# Shaping a nanobody against a DUF2007 domain

The surface this nanobody covers is mostly helical, with nonpolar side chains lying among acidic and polar ones. It belongs to a DUF2007 domain-containing protein from Marinilabiliaceae. Every structure and outcome here comes from computation, and no affinity has been measured.

Target: MKRIIYGHRVDIEIYKALLEEADITCLVKNEFEEAASAGFGSGLPGNADLFVDESDFDKAETIINAYKESNE

Starting nanobody: QVQLVESGGGSVQPGESLRLSCQASGRGSFITTFAWYRQAPGKQRELVARITLADRAKYGDSAWGRFTISRDNTRNTVYLQMTSLNVEDTAVYYCNGEIYKIRPGQPPADYWGRGTQVTVSS

Predicted complex (target, then binder):
């Protein structure tokens, strides 16, 4: 899987919902929990990374960008 | 406000083809499911085709095998390619767009275009 976008968890959950409606498998990784689990004790609370399969990357990026443009 | 605008309607002869387009615009206008409906004079509105964000298409009985729905998310646009048209296809064709609950607290909503006339006559 490849990281497609990083941001605030609320926004990341919106993008996840869009990609699921498009039948695109995705994974959310909480930056704070990831860093704490690895023993670094840092990371921004409320932020996350979104990952997709490499084969879906271009389609997922198109959907996310189109959504963002319609909401600006 | 979300706005759907159809184009591509017109008059053709039986057996000919037309391509309809519908573009969504406005704040919050990213459509999750597009559909085409049609209404002939004196008849109830009927589903012609619908397409999801996953590019899954469903067709009404009258369209099956002759019409193709597709979408271009970069243009927020849905298309209907109509082939082998006959006089029974004469109707006003309406674009429908659904926005399923993507943001927390957003109610589900759907939007309609004003319609475009398709006339098939010899």
């Amino acid at each position: 899987m490849k990281r497609i976008i990083y941001g605030h968890r609320v926004d990341i959950e919106i993008y996840k919902a869009l990609l699921e409606e498009a039948d695109i498998t995705c994974l959310v990784k909480n930056e704070f929990e990831e860093a704490a689990s690895a023993g670094f004790g840092s990371g921004l609370p409320g932020n996350a990374d979104l990952f997709v399969d490499e084969s879906d990357f271009d389609k997922a990026e198109t959907i996310i960008n189109a959504y963002k443009e319609s909401n600006e | 406000q979300v706005q759907l605008v159809e184009s591509g309607g017109g008059s053709v002869q039986p057996g000919e083809s037309l391509r309809l387009s519908c573009q969504a615009s406005g704040r919050g206008s990213f459509i999750t499911t597009f559909a085409w409906y049609r209404q002939a004079p004196g008849k109830q509105r009927e589903l012609v085709a619908r397409i999801t964000l996953a590019d899954r298409a469903k067709y009404g009985d009258s369209a099956w095998g002759r019409f193709t729905i597709s979408r271009d998310n970069t243009r927020n646009t849905v298309y209907l390619q109509m082939t082998s048209l006959n006089v029974e296809d004469t109707a006003v064709y309406y674009c429908n767009g659904e926005i399923y609950k993507i943001r927390p607290g957003q109610p589900p909503a759907d939007y309609w275009g004003r319609g475009t006339q398709v006339t098939v006559s010899s």

Residues are numbered sequentially along each chain, without an antibody numbering scheme. Each round makes one or more swaps in the reference, the best design so far, beginning with the starting nanobody.

## 1. F30I/D55R

F30I/D55R is predicted to be severely damaging. In the reference, Phe30 of CDR1 rests against target Leu18, Ile63, Ala66 and Tyr67, while Asp55 of CDR2 forms a salt bridge with target Lys59. The variant cannot be placed reliably. Losing the ring could hurt, as could setting a positive charge near a lysine.

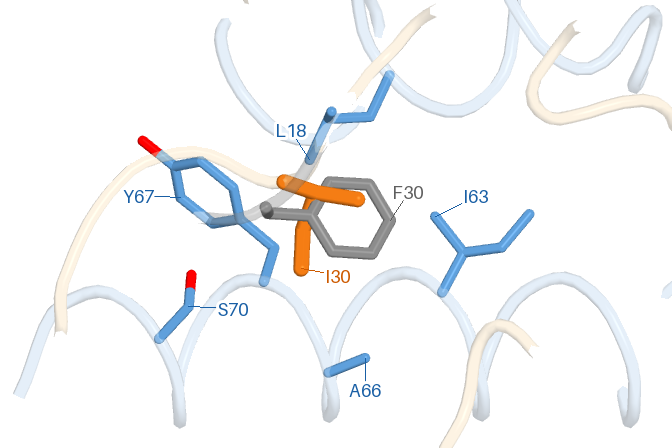
F30I overlaid on the earlier pose near target Leu18, Ile63, Ala66 and Tyr67, with the old side chain gray, the new orange and target residues blue. Only one of the repeated predictions is pictured each time, with dashes for its possible hydrogen bonds; the text counts only contacts that most of the models share.

## 2. G28Q/Y100K/I102L

The calculation favors G28Q/Y100K/I102L, which becomes the reference. In CDR3, Tyr100 only grazes target Glu21, whereas Lys100 lies along it and forms a salt bridge. Leu102 keeps target Ala17 and Leu18 and trades Ile14 for Tyr67. Gln28 retains the backbone hydrogen bond to target Ser70. The charge pair is a plausible source of the gain, though no swap is isolated.

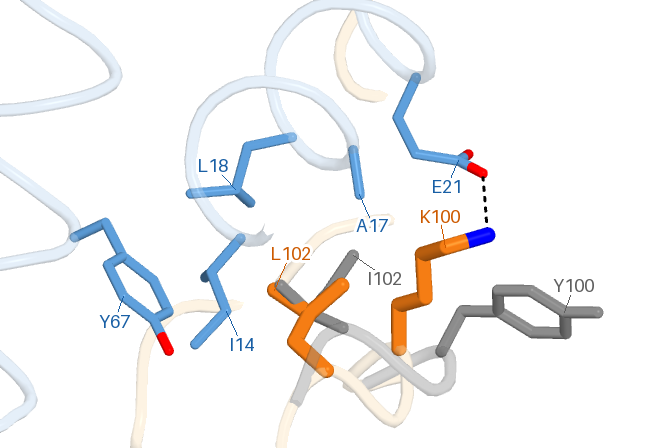
I102L and Y100K with target Ile14, Ala17, Leu18, Glu21 and Tyr67.

## 3. S29R/K100Q

S29R/K100Q is expected to be a much weaker binder, and its pose is uncertain. Neutral glutamine cannot reproduce the salt bridge from Lys100 to target Glu21. Ser29 only brushes target Ser70, but a bulky arginine may fit poorly there.

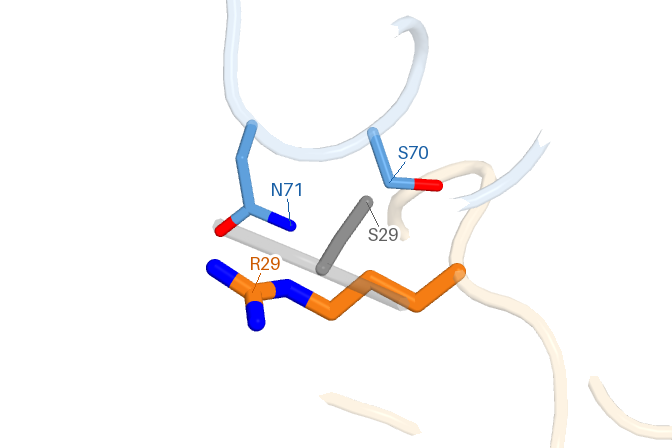
S29R near target Ser70 and Asn71.

## 4. Q28G/R56K

Q28G/R56K is predicted to be tolerated, with no real gain, so the reference stays. Glycine still bonds to target Ser70, since a link between backbones needs no side chain. Lysine preserves the positive charge at binder position 56 and its salt bridge with target Asp23.

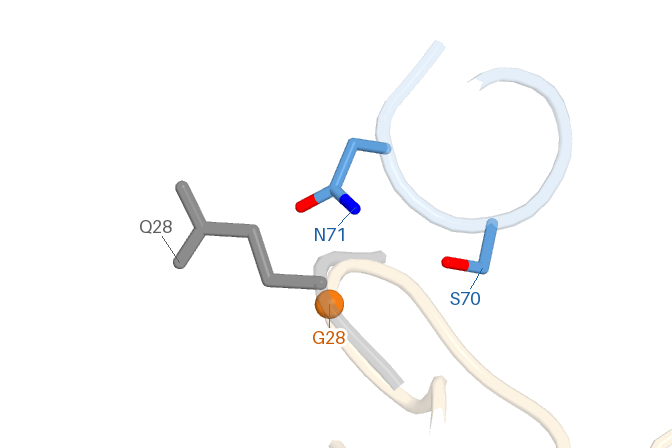
Q28G beside target Ser70 and Asn71.

## 5. K100R/R103I

K100R/R103I is disfavored by the calculation. Arg100 keeps the salt bridge with target Glu21, and Ile103 touches target Ile14 as Arg103 does. These contacts leave the decline unexplained.

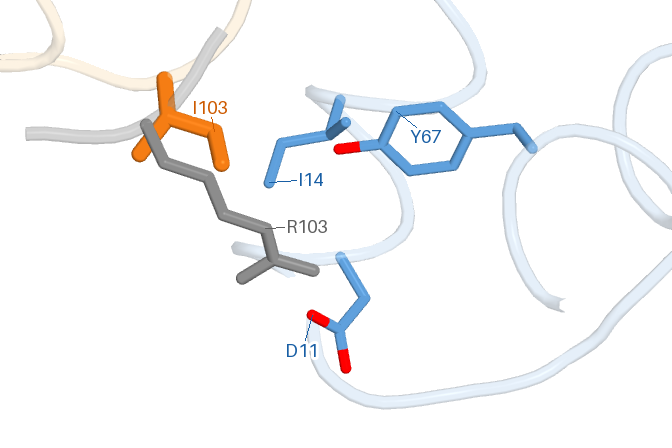
R103I with target Asp11, Ile14 and Tyr67.

## 6. Q28M/L102N/R103M

Q28M/L102N/R103M is predicted to be damaging. Polar Asn102 gives up the leucine's contacts with target Ala17, Leu18 and Tyr67. Met103 moves from target Ile14 to Ala17 and Leu18, binder Pro104 reaches Glu13, Ile14 and Ala17, and Met28 adds contact with Asn71. Binder Asp55 loses its bridge to Lys59. The new contacts apparently fail to repay the losses.

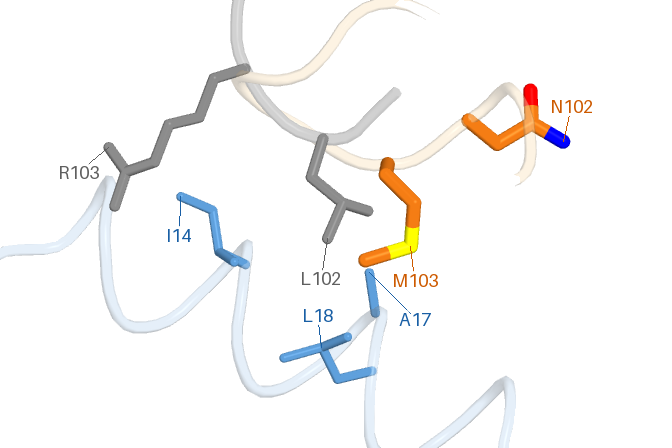
R103M and L102N near target Ile14, Ala17 and Leu18, with the old binder overlaid on the new pose.

## 7. S29R/L102G

With S29R/L102G, the nanobody is expected to be a far weaker binder. No dependable pose emerges. Glycine removes the side chain that covers target Ala17, Leu18 and Tyr67, a plausible cost. However, Arg29 also appears in round 3 and may share the blame.

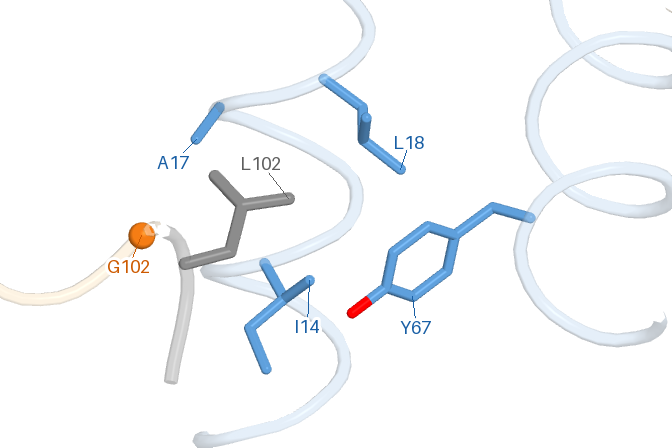
L102G overlaid on the earlier pose near target Ile14, Ala17, Leu18 and Tyr67.

## 8. F30D

F30D is strongly disfavored by the calculation. Phe30 lies against target Leu18, Ala66 and Tyr67, with its backbone bonded to Ser70, while the aspartate variant finds no convincing placement. This lone swap shows that the position matters, probably because a small charged group cannot replace a ring on a nonpolar surface.

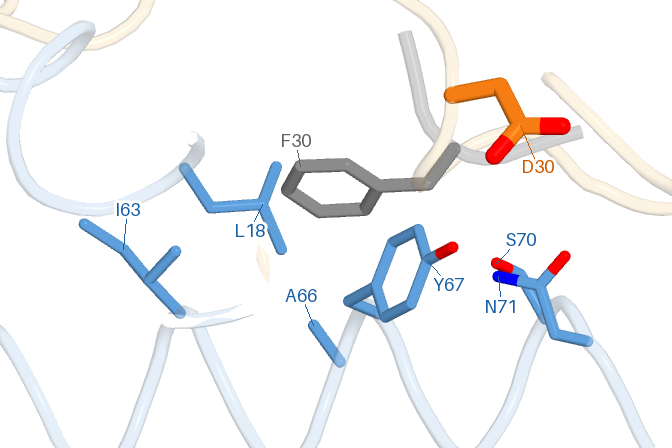
F30D overlaid on the earlier pose near target Leu18, Ala66, Tyr67 and Ser70.

## 9. T32F

T32F is predicted to be advantageous and is carried forward. Thr32 in CDR1 scarcely reaches target Leu18, but phenylalanine settles against both Leu18 and Glu21. Binder Leu53 loses its own contact with Leu18. The gain belongs to this single swap, and it likely reflects the larger ring covering surface that threonine cannot.

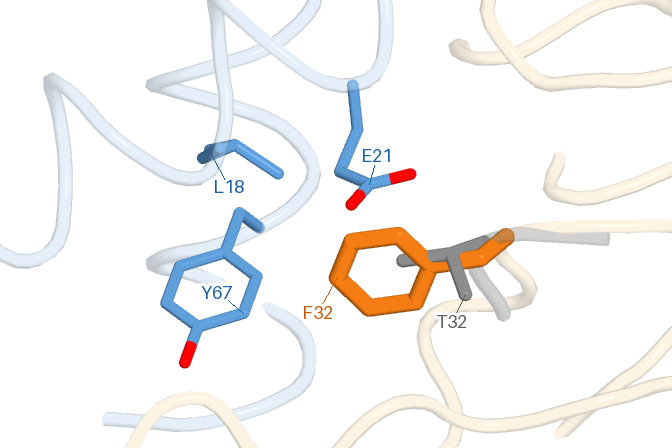
T32F with target Leu18, Glu21 and Tyr67.

## 10. F30A/K100R

The calculation heavily disfavors F30A/K100R, which yields no trustworthy pose. Alanine leaves only a methyl group where Phe30 meets target Leu18, Ala66 and Tyr67. Because Arg100 can still pair with target Glu21 in round 5, the missing ring is the likelier cause.

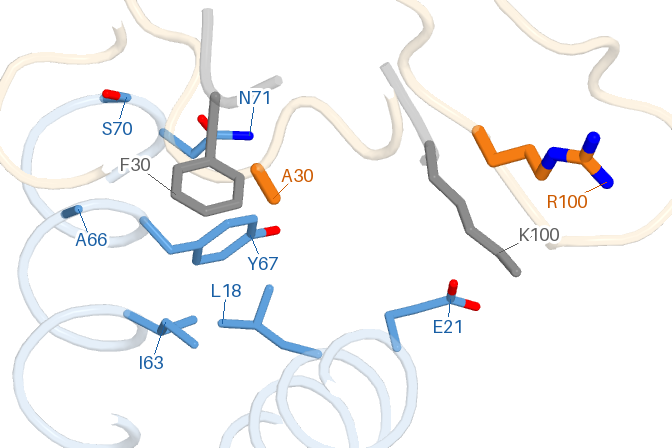
F30A and K100R overlaid on the earlier pose near target Leu18, Glu21, Ala66 and Tyr67.

## 11. P107E/D110S

P107E/D110S is expected to be a stronger binder and takes over as the reference. Neither CDR3 position makes lasting contact with the target, before or after. Elsewhere, the backbone of binder Ser29 gains a hydrogen bond to target Asn71. An indirect effect on loop shape is possible, but the contacts do not establish it.

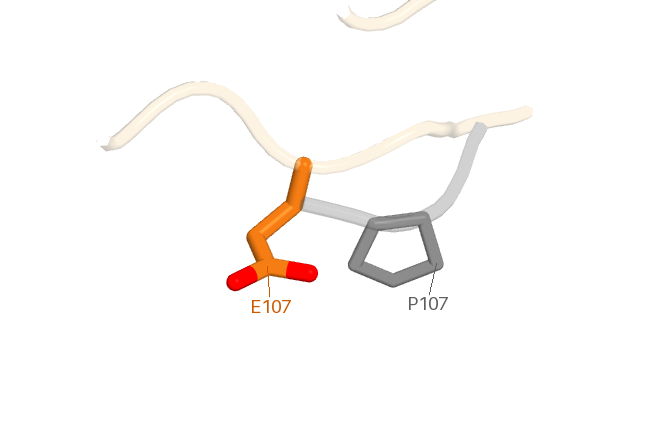
P107E with the old binder overlaid on the new pose and no target residue close enough to draw.

## 12. Q28G/F32N/R56K

Q28G/F32N/R56K is predicted to be damaging. Asn32 hydrogen-bonds to target Glu21 but abandons Leu18, while Lys56 keeps the bridge to Asp23. Gly28 lacks the contact that Gln28 now makes with target Asn71. Binder Ser29 also loses its bond to Asn71, and Lys100 no longer lies snugly against Glu21. Round 4 points toward F32N as the cause, although the reference has changed since then.

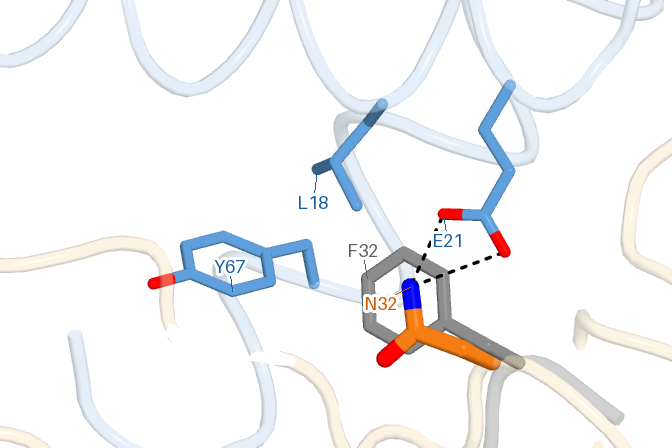
F32N with target Leu18, Glu21 and Tyr67.

## 13. L53I/L102I

A much weaker binder is expected from L53I/L102I. Ile53 still meets target Glu21 and Ala22, while Ile102 keeps Ile14 and Leu18 but exchanges Tyr67 for Ala17. Binder Arg103 loses the salt bridge it makes with target Asp11 in the reference, and the Ser29 bond to Asn71 disappears. Isoleucine branches closer to the backbone than leucine, which may shift the fit.

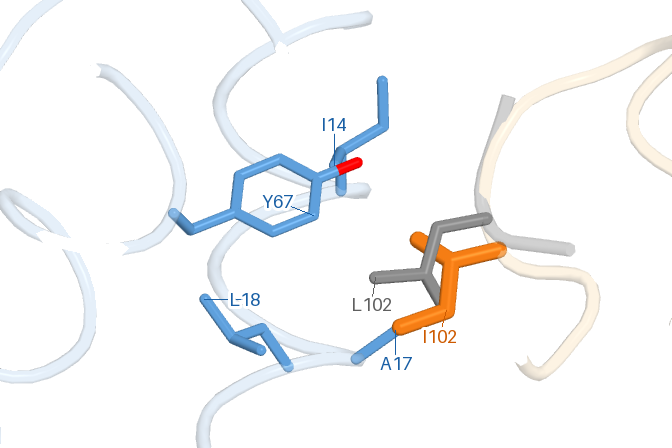
L102I with target Ile14, Ala17, Leu18 and Tyr67.

## 14. Q28N/L53I

Q28N/L53I is predicted to be highly damaging. The shorter Asn28 keeps the backbone bond to target Ser70 but misses Asn71, and binder Ser29 lets go of Asn71 too. Ile53 again retains target Glu21 and Ala22. Its presence in this round and the previous one makes it suspect, though its contacts offer no explanation.

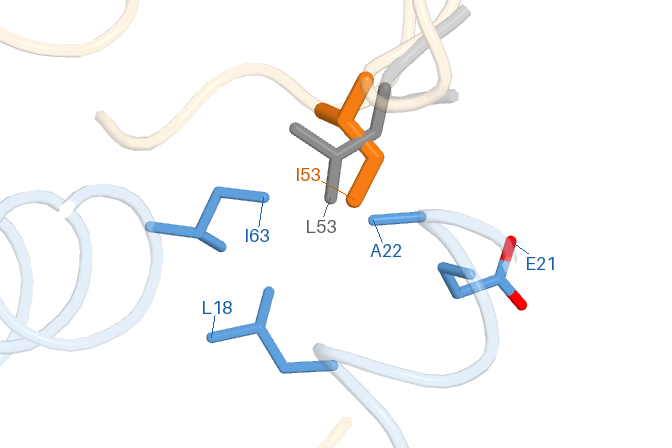
L53I with target Leu18, Glu21, Ala22 and Ile63.

## 15. A54F/D55W

A54F/D55W is sharply disfavored by the calculation. Binder Ala54 sits against target Ala22 and Asp23, and Asp55 now only skims Lys59. The variant has no reliable pose, perhaps because adjacent aromatic rings crowd this part of CDR2.

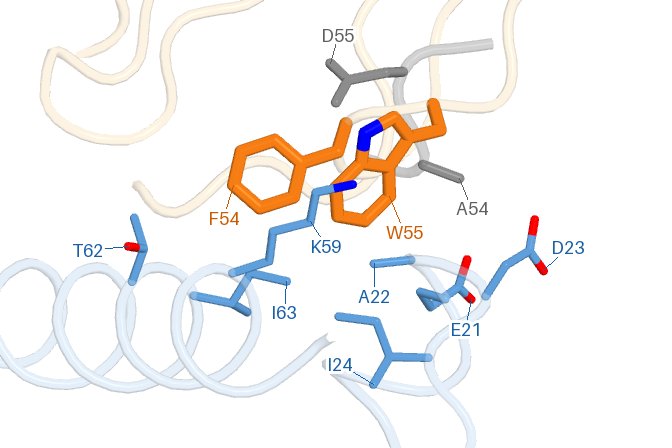
A54F and D55W near target Ala22, Asp23 and Lys59.

## 16. F30H/R103Q

For F30H/R103Q, the prediction is severe damage, with no secure placement on the target. Histidine offers a smaller, more polar ring to target Leu18, Ala66 and Tyr67. Glutamine lacks the charge with which Arg103, lying beside target Ile14, pairs with Asp11. Either change could be responsible.

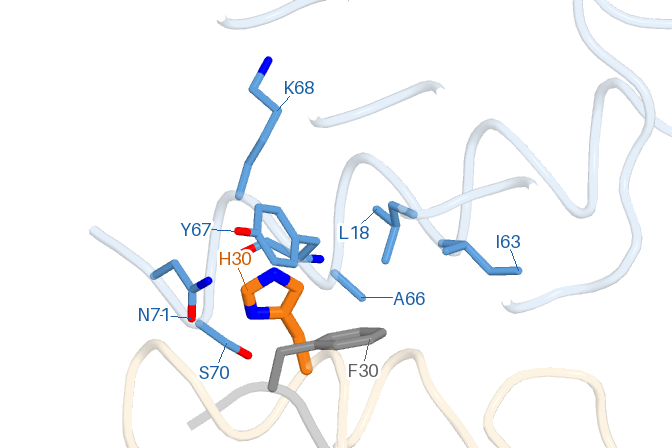
F30H overlaid on the earlier pose near target Leu18, Ile63, Ala66 and Tyr67.

## 17. Q28G/K100R

Q28G/K100R is expected to be a weaker binder. Arg100 maintains the bridge to target Glu21 and Gly28 the bond to Ser70, but binder positions 28 and 29 both release Asn71. That loss may matter, though every variant with Arg100 also falls short of its reference.

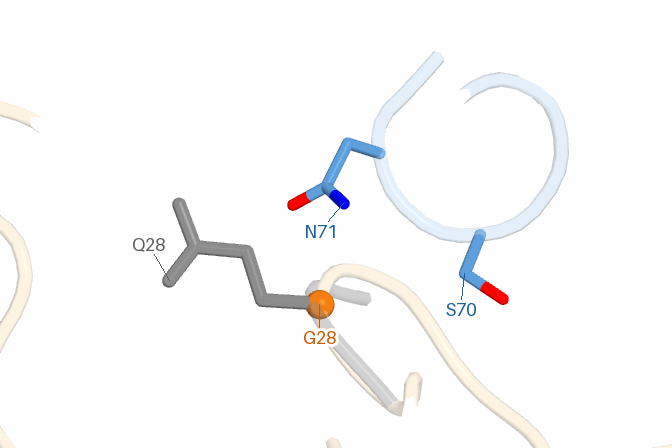
Q28G beside target Ser70 and Asn71.

## What this target wants

The best design comes from round 11 and carries G28Q/T32F/Y100K/I102L/P107E/D110S. It is expected to be a much stronger binder than the start, although confidence in its modelled interface is only moderate.

Best design: QVQLVESGGGSVQPGESLRLSCQASGRQSFIFTFAWYRQAPGKQRELVARITLADRAKYGDSAWGRFTISRDNTRNTVYLQMTSLNVEDTAVYYCNGEIKKLRPGQEPASYWGRGTQVTVSS

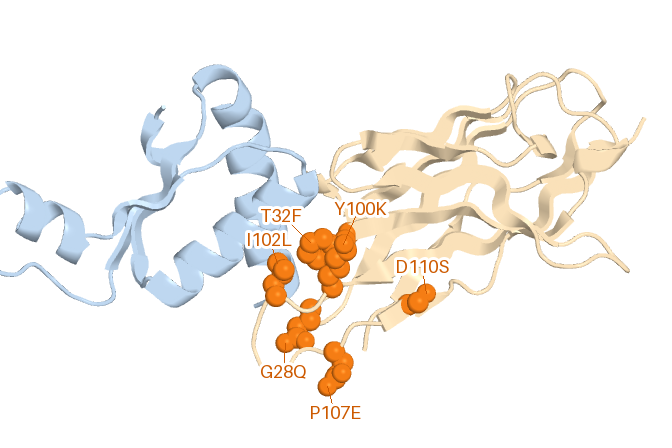
The whole final complex, with the target pale blue, the binder pale orange and side chains that differ from the start as orange spheres.

The predictions favor hydrophobic cover around target Leu18. Binder Phe30 spans Leu18, Ala66 and Tyr67, Phe32 meets Leu18 and Glu21, and Leu102 touches Ile14, Leu18 and Tyr67. The phenylalanines have the clearest support, since each position is tested by a single swap.

Around this core, the calculation favors positive side chains facing the target's acids: Lys100 for Glu21, Arg103 for Asp11, and arginine or possibly lysine at 56 for Asp23. It also favors keeping Leu53 and a small Ala54 beside target Ala22, and Gln28 and Ser29 by target Ser70 and Asn71. Glu107 and Ser110 are favored as a pair, without steady contact of their own.

The predictions argue against small or polar replacements at binder positions 30, 32 and 102. Arg29, Ile53, Arg100 and aromatic bulk at 54 and 55 are also best avoided, with the caution that each is seen only in combination with other swaps.